# Side-chain swaps in a nanobody against a response regulator receiver domain

The target is a response regulator receiver domain-containing protein from Burkholderiaceae.

Target sequence: MDPFAPAPKVTVWRMPRPASLQNHLLMIADDDQLACQSAAQVLRLAGFEVLTAYSGQEALRLARAAQPAVAILDLSMRIGNGWDTATTLRDEAQEMLLIAHTGFSTHSEWQRAESCGFDAYFVKPCDHDRLIGLIREFLGSCPRANSD

Starting nanobody, numbered sequentially along the chain: QVQLQESGGGLVAAGGSLRLSCAASGNSISDKTMGWYRQAPGKERELVASINSDGNTGYADSVKGRFTISRDNAKNTVYLAMASLKPEDTAVYYCAAGWNFDWYPLGGKPSAYQYWGQGTQVTVSS

Co-folded model of the target and the binder:
Amino acid sequence: MDPFAPAPKVTVWRMPRPASLQNHLLMIADDDQLACQSAAQVLRLAGFEVLTAYSGQEALRLARAAQPAVAILDLSMRIGNGWDTATTLRDEAQEMLLIAHTGFSTHSEWQRAESCGFDAYFVKPCDHDRLIGLIREFLGSCPRANSD
Amino acid sequence: QVQLQESGGGLVAAGGSLRLSCAASGNSISDKTMGWYRQAPGKERELVASINSDGNTGYADSVKGRFTISRDNAKNTVYLAMASLKPEDTAVYYCAAGWNFDWYPLGGKPSAYQYWGQGTQVTVSS
């Protein structure tokens, strides 16, 4: 397989199927603060509650504290190594929907993201409609805890 | 929530043709990637064909040129037209729906599809 061939624009490897969700919180992590805030605002306008992180270390702290249902991580973060952050997030939150949103557009980076445990992979620029739709599908397919 | 029901399977002589249908209910498939998988006894389920929401298709090498996947979003239905059938095509054929992803080599793993039909048997006699 040619490691430099383009990755697909949107990939879904799997959809986690937790028995219940404790919350519908989203986290978005990107060390470009303006890009992160802009993406968060798109998601908030779509009706989501969104936490922002501007480094891998901050993303890990927030994930541990808030246990978001969905995390969207920019793998091209230069500070904090996005790949190590992704591996740790997956290890610590097996049922979280973990989404890569990245400028990395080659097949080799795409394969690496699958190996790190990402559920889905979105190549920048973001197809926001498909991203929002995926998140809604995930959140809507799982019952909320504490009512049953 | 999408419920999928396959139909159109049966017994056919080698060289013959069949058209499978997958009727969806509960929600629209217009924003879904749809796939046909098959499973022969004792074998793993394998991708046959897929079609994303934009109409882009992918096929397993073993069926290229013989099978055609299509979708009719107005009827909420996906089809698999099968021609030049061989005994090796004998299997249970499953329709599957997943969130709107792009097809790429390996056509998305079964784990990418959230909704599955119960299957329809296709038997090709020699």

All structures and changes in binding described here are computed predictions, not measurements.

(1) Predicted affinity with D102→F is severely compromised. In the starting design, the first incumbent, this CDR3 aspartate hydrogen-bonds to the backbone of target K9 and V10 and forms a salt bridge with target R130. Its own backbone also pairs with that of V10. A phenyl ring can supply neither side-chain hydrogen bonds nor charge, which may explain why the variant has no reliable pose.

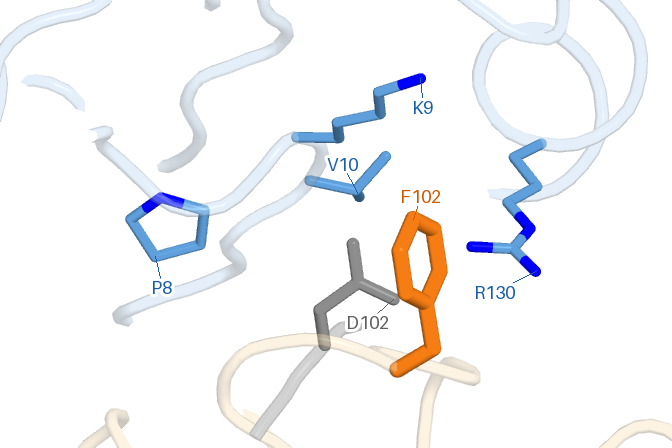
D102→F is shown with the old side chain in gray, the new one in orange, and target P8, K9, V10 and R130 in blue. Only one of the repeated predictions is pictured each time, with dashes for its possible hydrogen bonds; only those that persist from model to model count as bonds in the text.

(2) For the variant with F101→Y and Y104→L, the computed strength of binding shrinks sharply. In the incumbent's CDR3, F101 rests against target V12, and Y104 against target P8 and W110. The swaps add a hydroxyl at one nonpolar contact and remove a ring from the other. The variant cannot be placed with confidence, and either swap could be responsible.

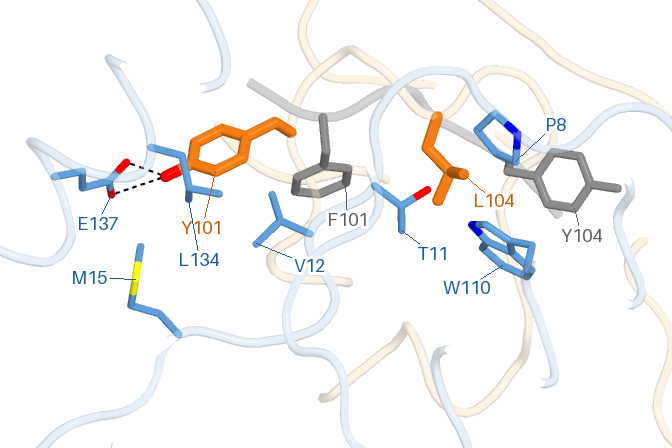
F101→Y and Y104→L are shown with target residues including P8, V12 and W110.

(3) Modelling D102→N with P105→F gives greatly impaired binding. Asparagine lacks the charge that pairs with target R130, while phenylalanine replaces a loop-constraining proline that only grazes target M1. No dependable pose emerges, and the two effects cannot be separated.

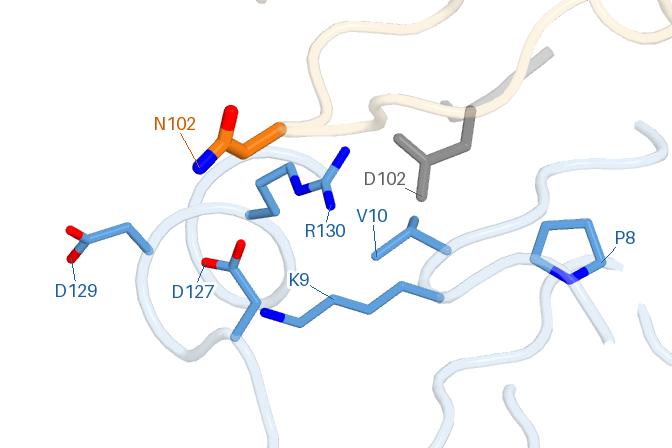
D102→N is shown near target K9, V10 and R130, with the variant laid onto the earlier design's pose.

(4) When Y104→R and P105→T are introduced into the incumbent, predicted binding is much weakened. A flexible cation replaces the ring lying against target P8 and W110, and the neighboring proline is removed. Lost packing or a looser loop could be the cause, but the variant's placement is too uncertain to tell.

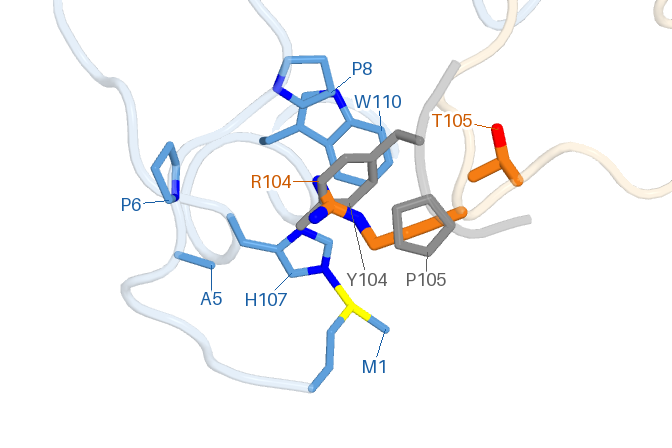
Y104→R and P105→T are shown with target residues including M1, P8, H107 and W110.

(5) With A112→M, the nanobody is expected to bind the target more loosely. The CDR3 alanine sits against target V12 and W13 and makes a backbone-to-backbone hydrogen bond with W13. Such a close approach plausibly leaves little room for methionine, although there is no trustworthy pose to confirm crowding.

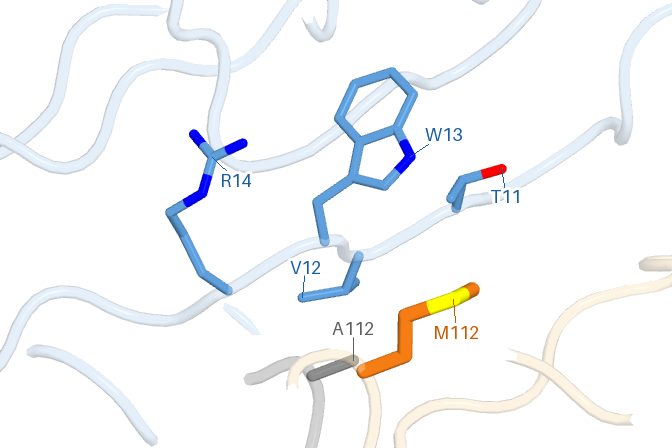
A112→M is shown beside target T11, V12, W13 and R14.

(6) The computed verdict on Y115→L is detrimental. This CDR3 tyrosine hydrogen-bonds to target E137, and leucine has no polar side-chain group to do the same. The variant's own contacts are uncertain.

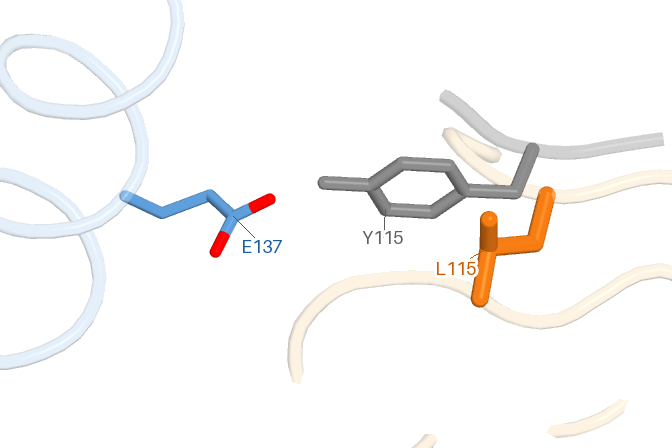
Y115→L is shown beside target E137.

(7) Predicted affinity with Y115→N is compromised. Asparagine can donate a hydrogen bond, yet it too yields no reliable pose. Taken with the leucine result, this suggests that the contact with target E137 needs tyrosine's reach as well as its polarity.

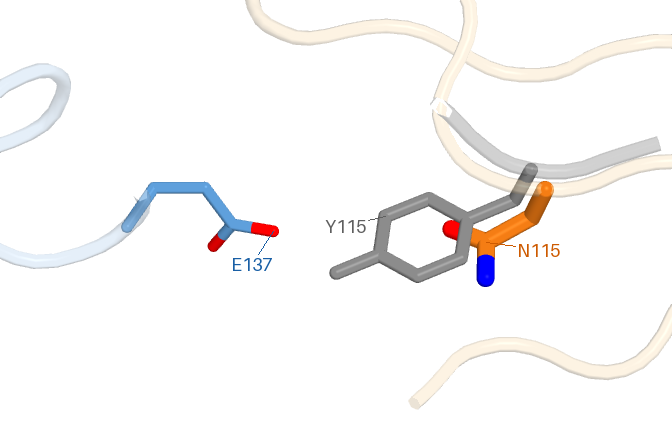
Y115→N is shown beside target E137.

(8) For the W99→V variant, the modelled strength of binding grows. The CDR3 tryptophan lies against G133, L134 and E137 on a target helix. Valine keeps L134 and E137 and trades G133 for target strand residue V12, while binder F101 gains contact with target V10. The smaller side chain may let the loop settle more snugly against both helix and strand. This variant becomes the incumbent.

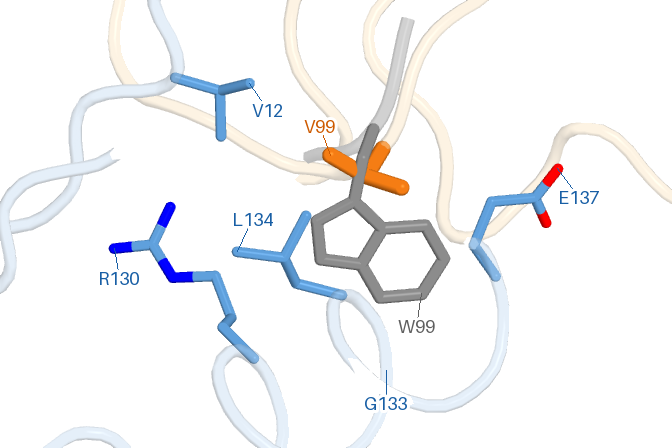
W99→V is shown with target V12, R130, G133, L134 and E137.

(9) Modelling K32→R with Y104→W gives improved binding. In CDR1, arginine preserves the lysine's salt bridge with target E137. In the incumbent, Y104 now touches target T11, W13 and W110 and hydrogen-bonds to the backbone of target V12. Tryptophan retains only W110 of these, adding target M1, P8 and H107, and binder V99 loses its contact with target V12. These exchanges do not reveal which swap helps, and both are carried forward.

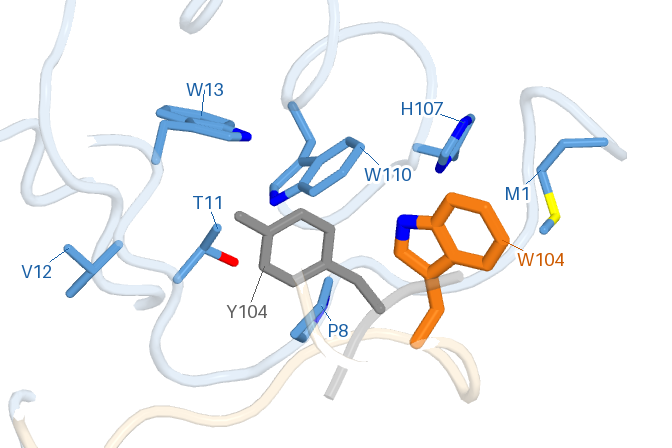
Y104→W is shown with target M1, P8, T11, V12, W13, H107 and W110.

(10) When R32→Y is introduced into the incumbent, predicted binding is greatly weakened. Tyrosine still reaches target E137, but a hydrogen bond replaces the salt bridge. Both lysine and arginine form that bridge, so positive charge appears to be what matters here.

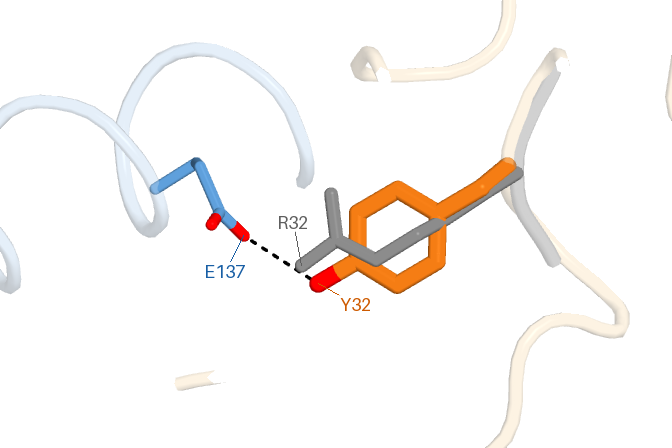
R32→Y is shown beside target E137.

(11) With V99→T and Y113→H, the nanobody is expected to bind far more loosely. Threonine brings a hydroxyl to where valine meets target L134 and E137, whereas Y113 only brushes target R17. Polarity at a packed position is a plausible cost, but neither swap is tested alone and no convincing pose results.

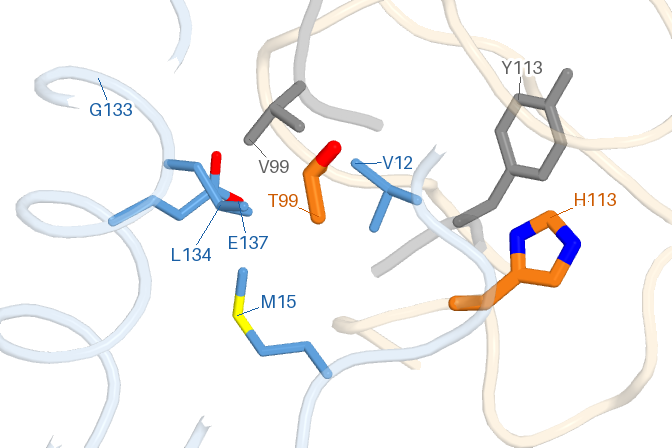
V99→T and Y113→H are shown with target V12, M15, G133, L134 and E137.

(12) The computed verdict on N100→D with W104→Y is beneficial. Aspartate keeps the asparagine's packing against target R130 and adds a salt bridge to it, as does binder D54 in CDR2. The restored tyrosine gives up target M1 and H107, keeps P8 and W110, and recovers T11, W13 and the hydrogen bond to the V12 backbone. Binder V99 also regains target V12. Better charge pairing and renewed strand contacts may both contribute, and both swaps enter the incumbent.

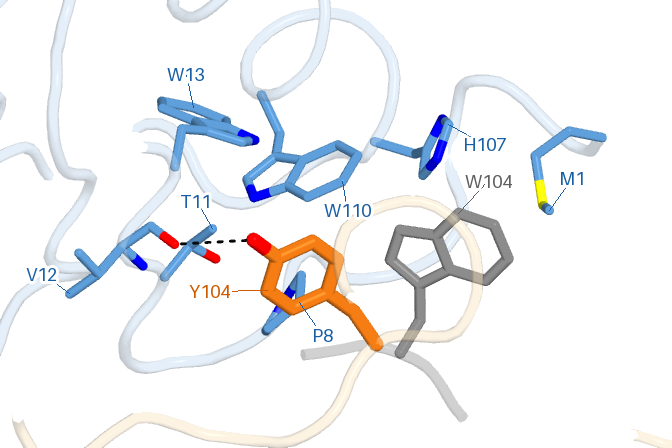
W104→Y is shown with target M1, P8, T11, V12, W13, H107 and W110.

(13) Predicted affinity with D102→A is severely compromised. Alanine touches target V10 and keeps the backbone pairing with it, but the side-chain bonds to target K9, V10 and R130 disappear. Binder Y104 also loses its hold on target T11, V12 and W13. A new hydrogen bond from binder S53 to R130 apparently does not compensate.

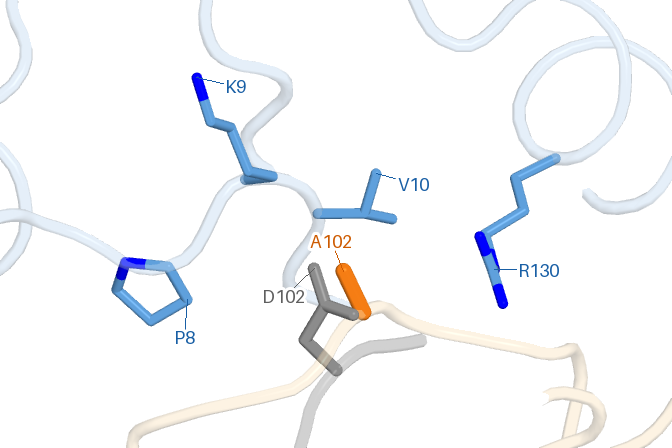
D102→A is shown with target P8, K9, V10 and R130.

(14) For the D102→S variant, the computed strength of binding shrinks sharply. Serine keeps both backbone and side-chain hydrogen bonds to target V10, but loses the bond to target K9 and the salt bridge with target R130. Binder Y104 also parts from target W13. A hydroxyl seems to cover only part of the carboxylate's role.

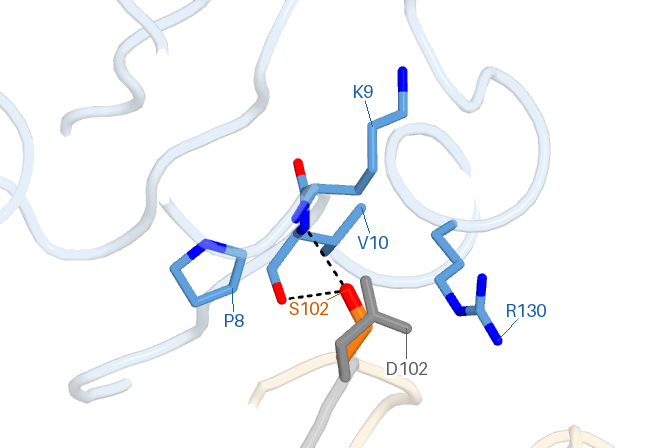
D102→S is shown with target P8, K9, V10 and R130.

(15) Modelling S53→Y gives impaired binding. The CDR2 serine only skims target R130, and tyrosine finds no lasting contact. Although binder A112 gains contact with target V12, binder D54 loses its bridge to target R130, and binder V99 and Y104 lose target V12 and T11, respectively. The bulky ring may therefore act indirectly by unsettling other contacts.

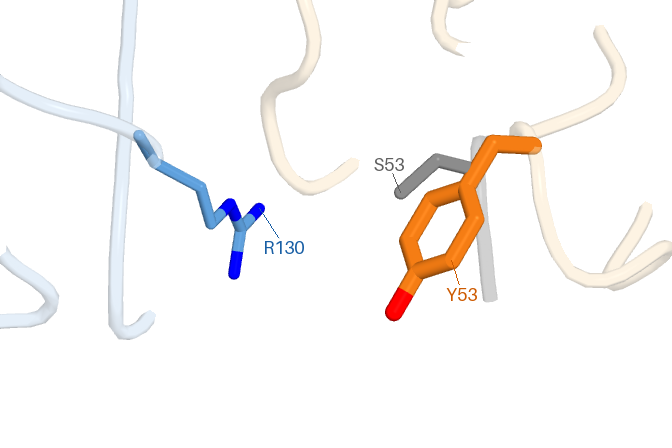
S53→Y is shown near target R130.

(16) When L106→G is introduced into the incumbent, predicted binding improves. Neither residue makes a persistent contact with the target. Further along CDR3, however, binder S111 gains a backbone-to-backbone hydrogen bond with target M15, and the backbone of binder Y113 gains a hydrogen bond to target R17. Glycine's flexibility may help the loop align with this stretch of the target. The swap is retained.

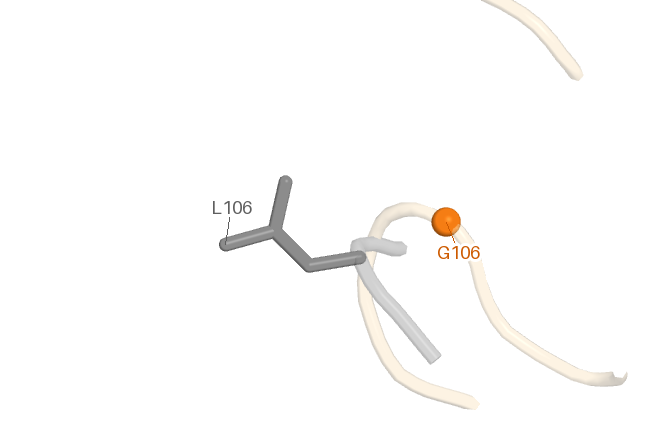
L106→G is shown with no target residue close enough to be drawn.

(17) With D102→N and Y113→L, the nanobody is expected to bind far more loosely. The pose shifts and neither new residue holds a stable contact, so position 102 forfeits target K9, V10 and R130, and position 113 forfeits target R17. The result fits the other losses of D102, though a contribution from Y113→L cannot be excluded.

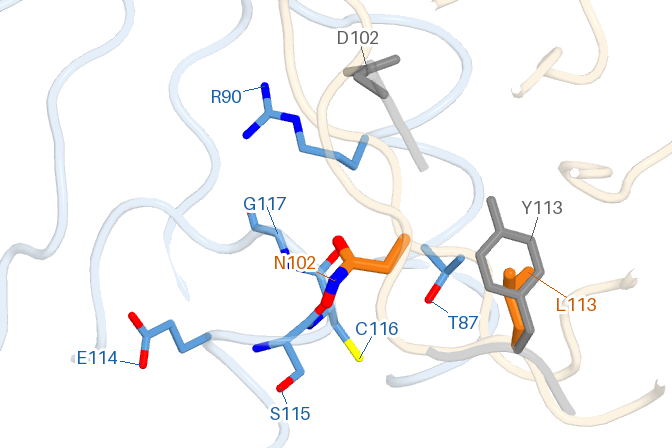
D102→N and Y113→L are shown with target T87, R90, E114, S115, C116 and G117, with the old binder laid onto the new pose.

The best design overall is variant 16, which carries K32→R, W99→V, N100→D and L106→G, with position 104 back at tyrosine. Its interface is modelled with confidence, and it is predicted to bind far better than the starting nanobody.

Final sequence: QVQLQESGGGLVAAGGSLRLSCAASGNSISDRTMGWYRQAPGKERELVASINSDGNTGYADSVKGRFTISRDNAKNTVYLAMASLKPEDTAVYYCAAGVDFDWYPGGGKPSAYQYWGQGTQVTVSS

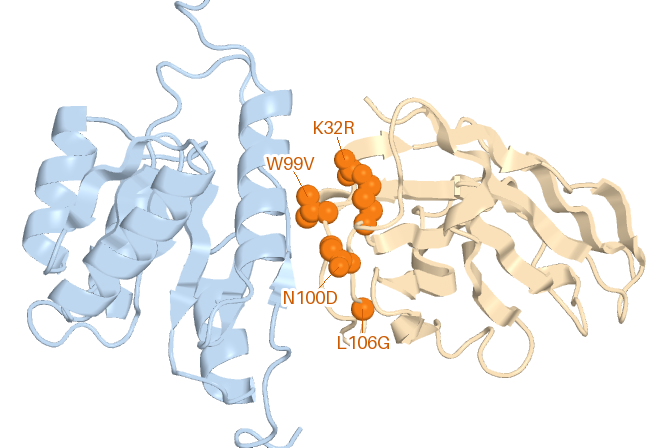
The final complex is shown with the target in pale blue, the binder in pale orange, and side chains that differ from the start as orange spheres.

The predictions favor a binder whose CDR3 follows the target from K9 to R17 through hydrogen bonds involving the backbone, flanked by complementary charges. The clearest preference is for aspartate at binder position 102, which engages both the target backbone and R130. Binder D54 and D100 add negative charge around that arginine. Target E137 is best met by a cation at binder position 32 and tyrosine at 115. Binder K109 pairs with target E114, though no swap tests its value.

For packing, the predictions favor a compact nonpolar valine at binder position 99 and a small alanine at 112, with glycine at 106 possibly easing the loop into place. Aromatic rings at 101 and 104 appear to suit the target strand and W110, on evidence from paired swaps only. The changes to avoid are removing the charge at binder position 102 or 32, shortening the side chain at 115, and adding bulk at 53 or 112.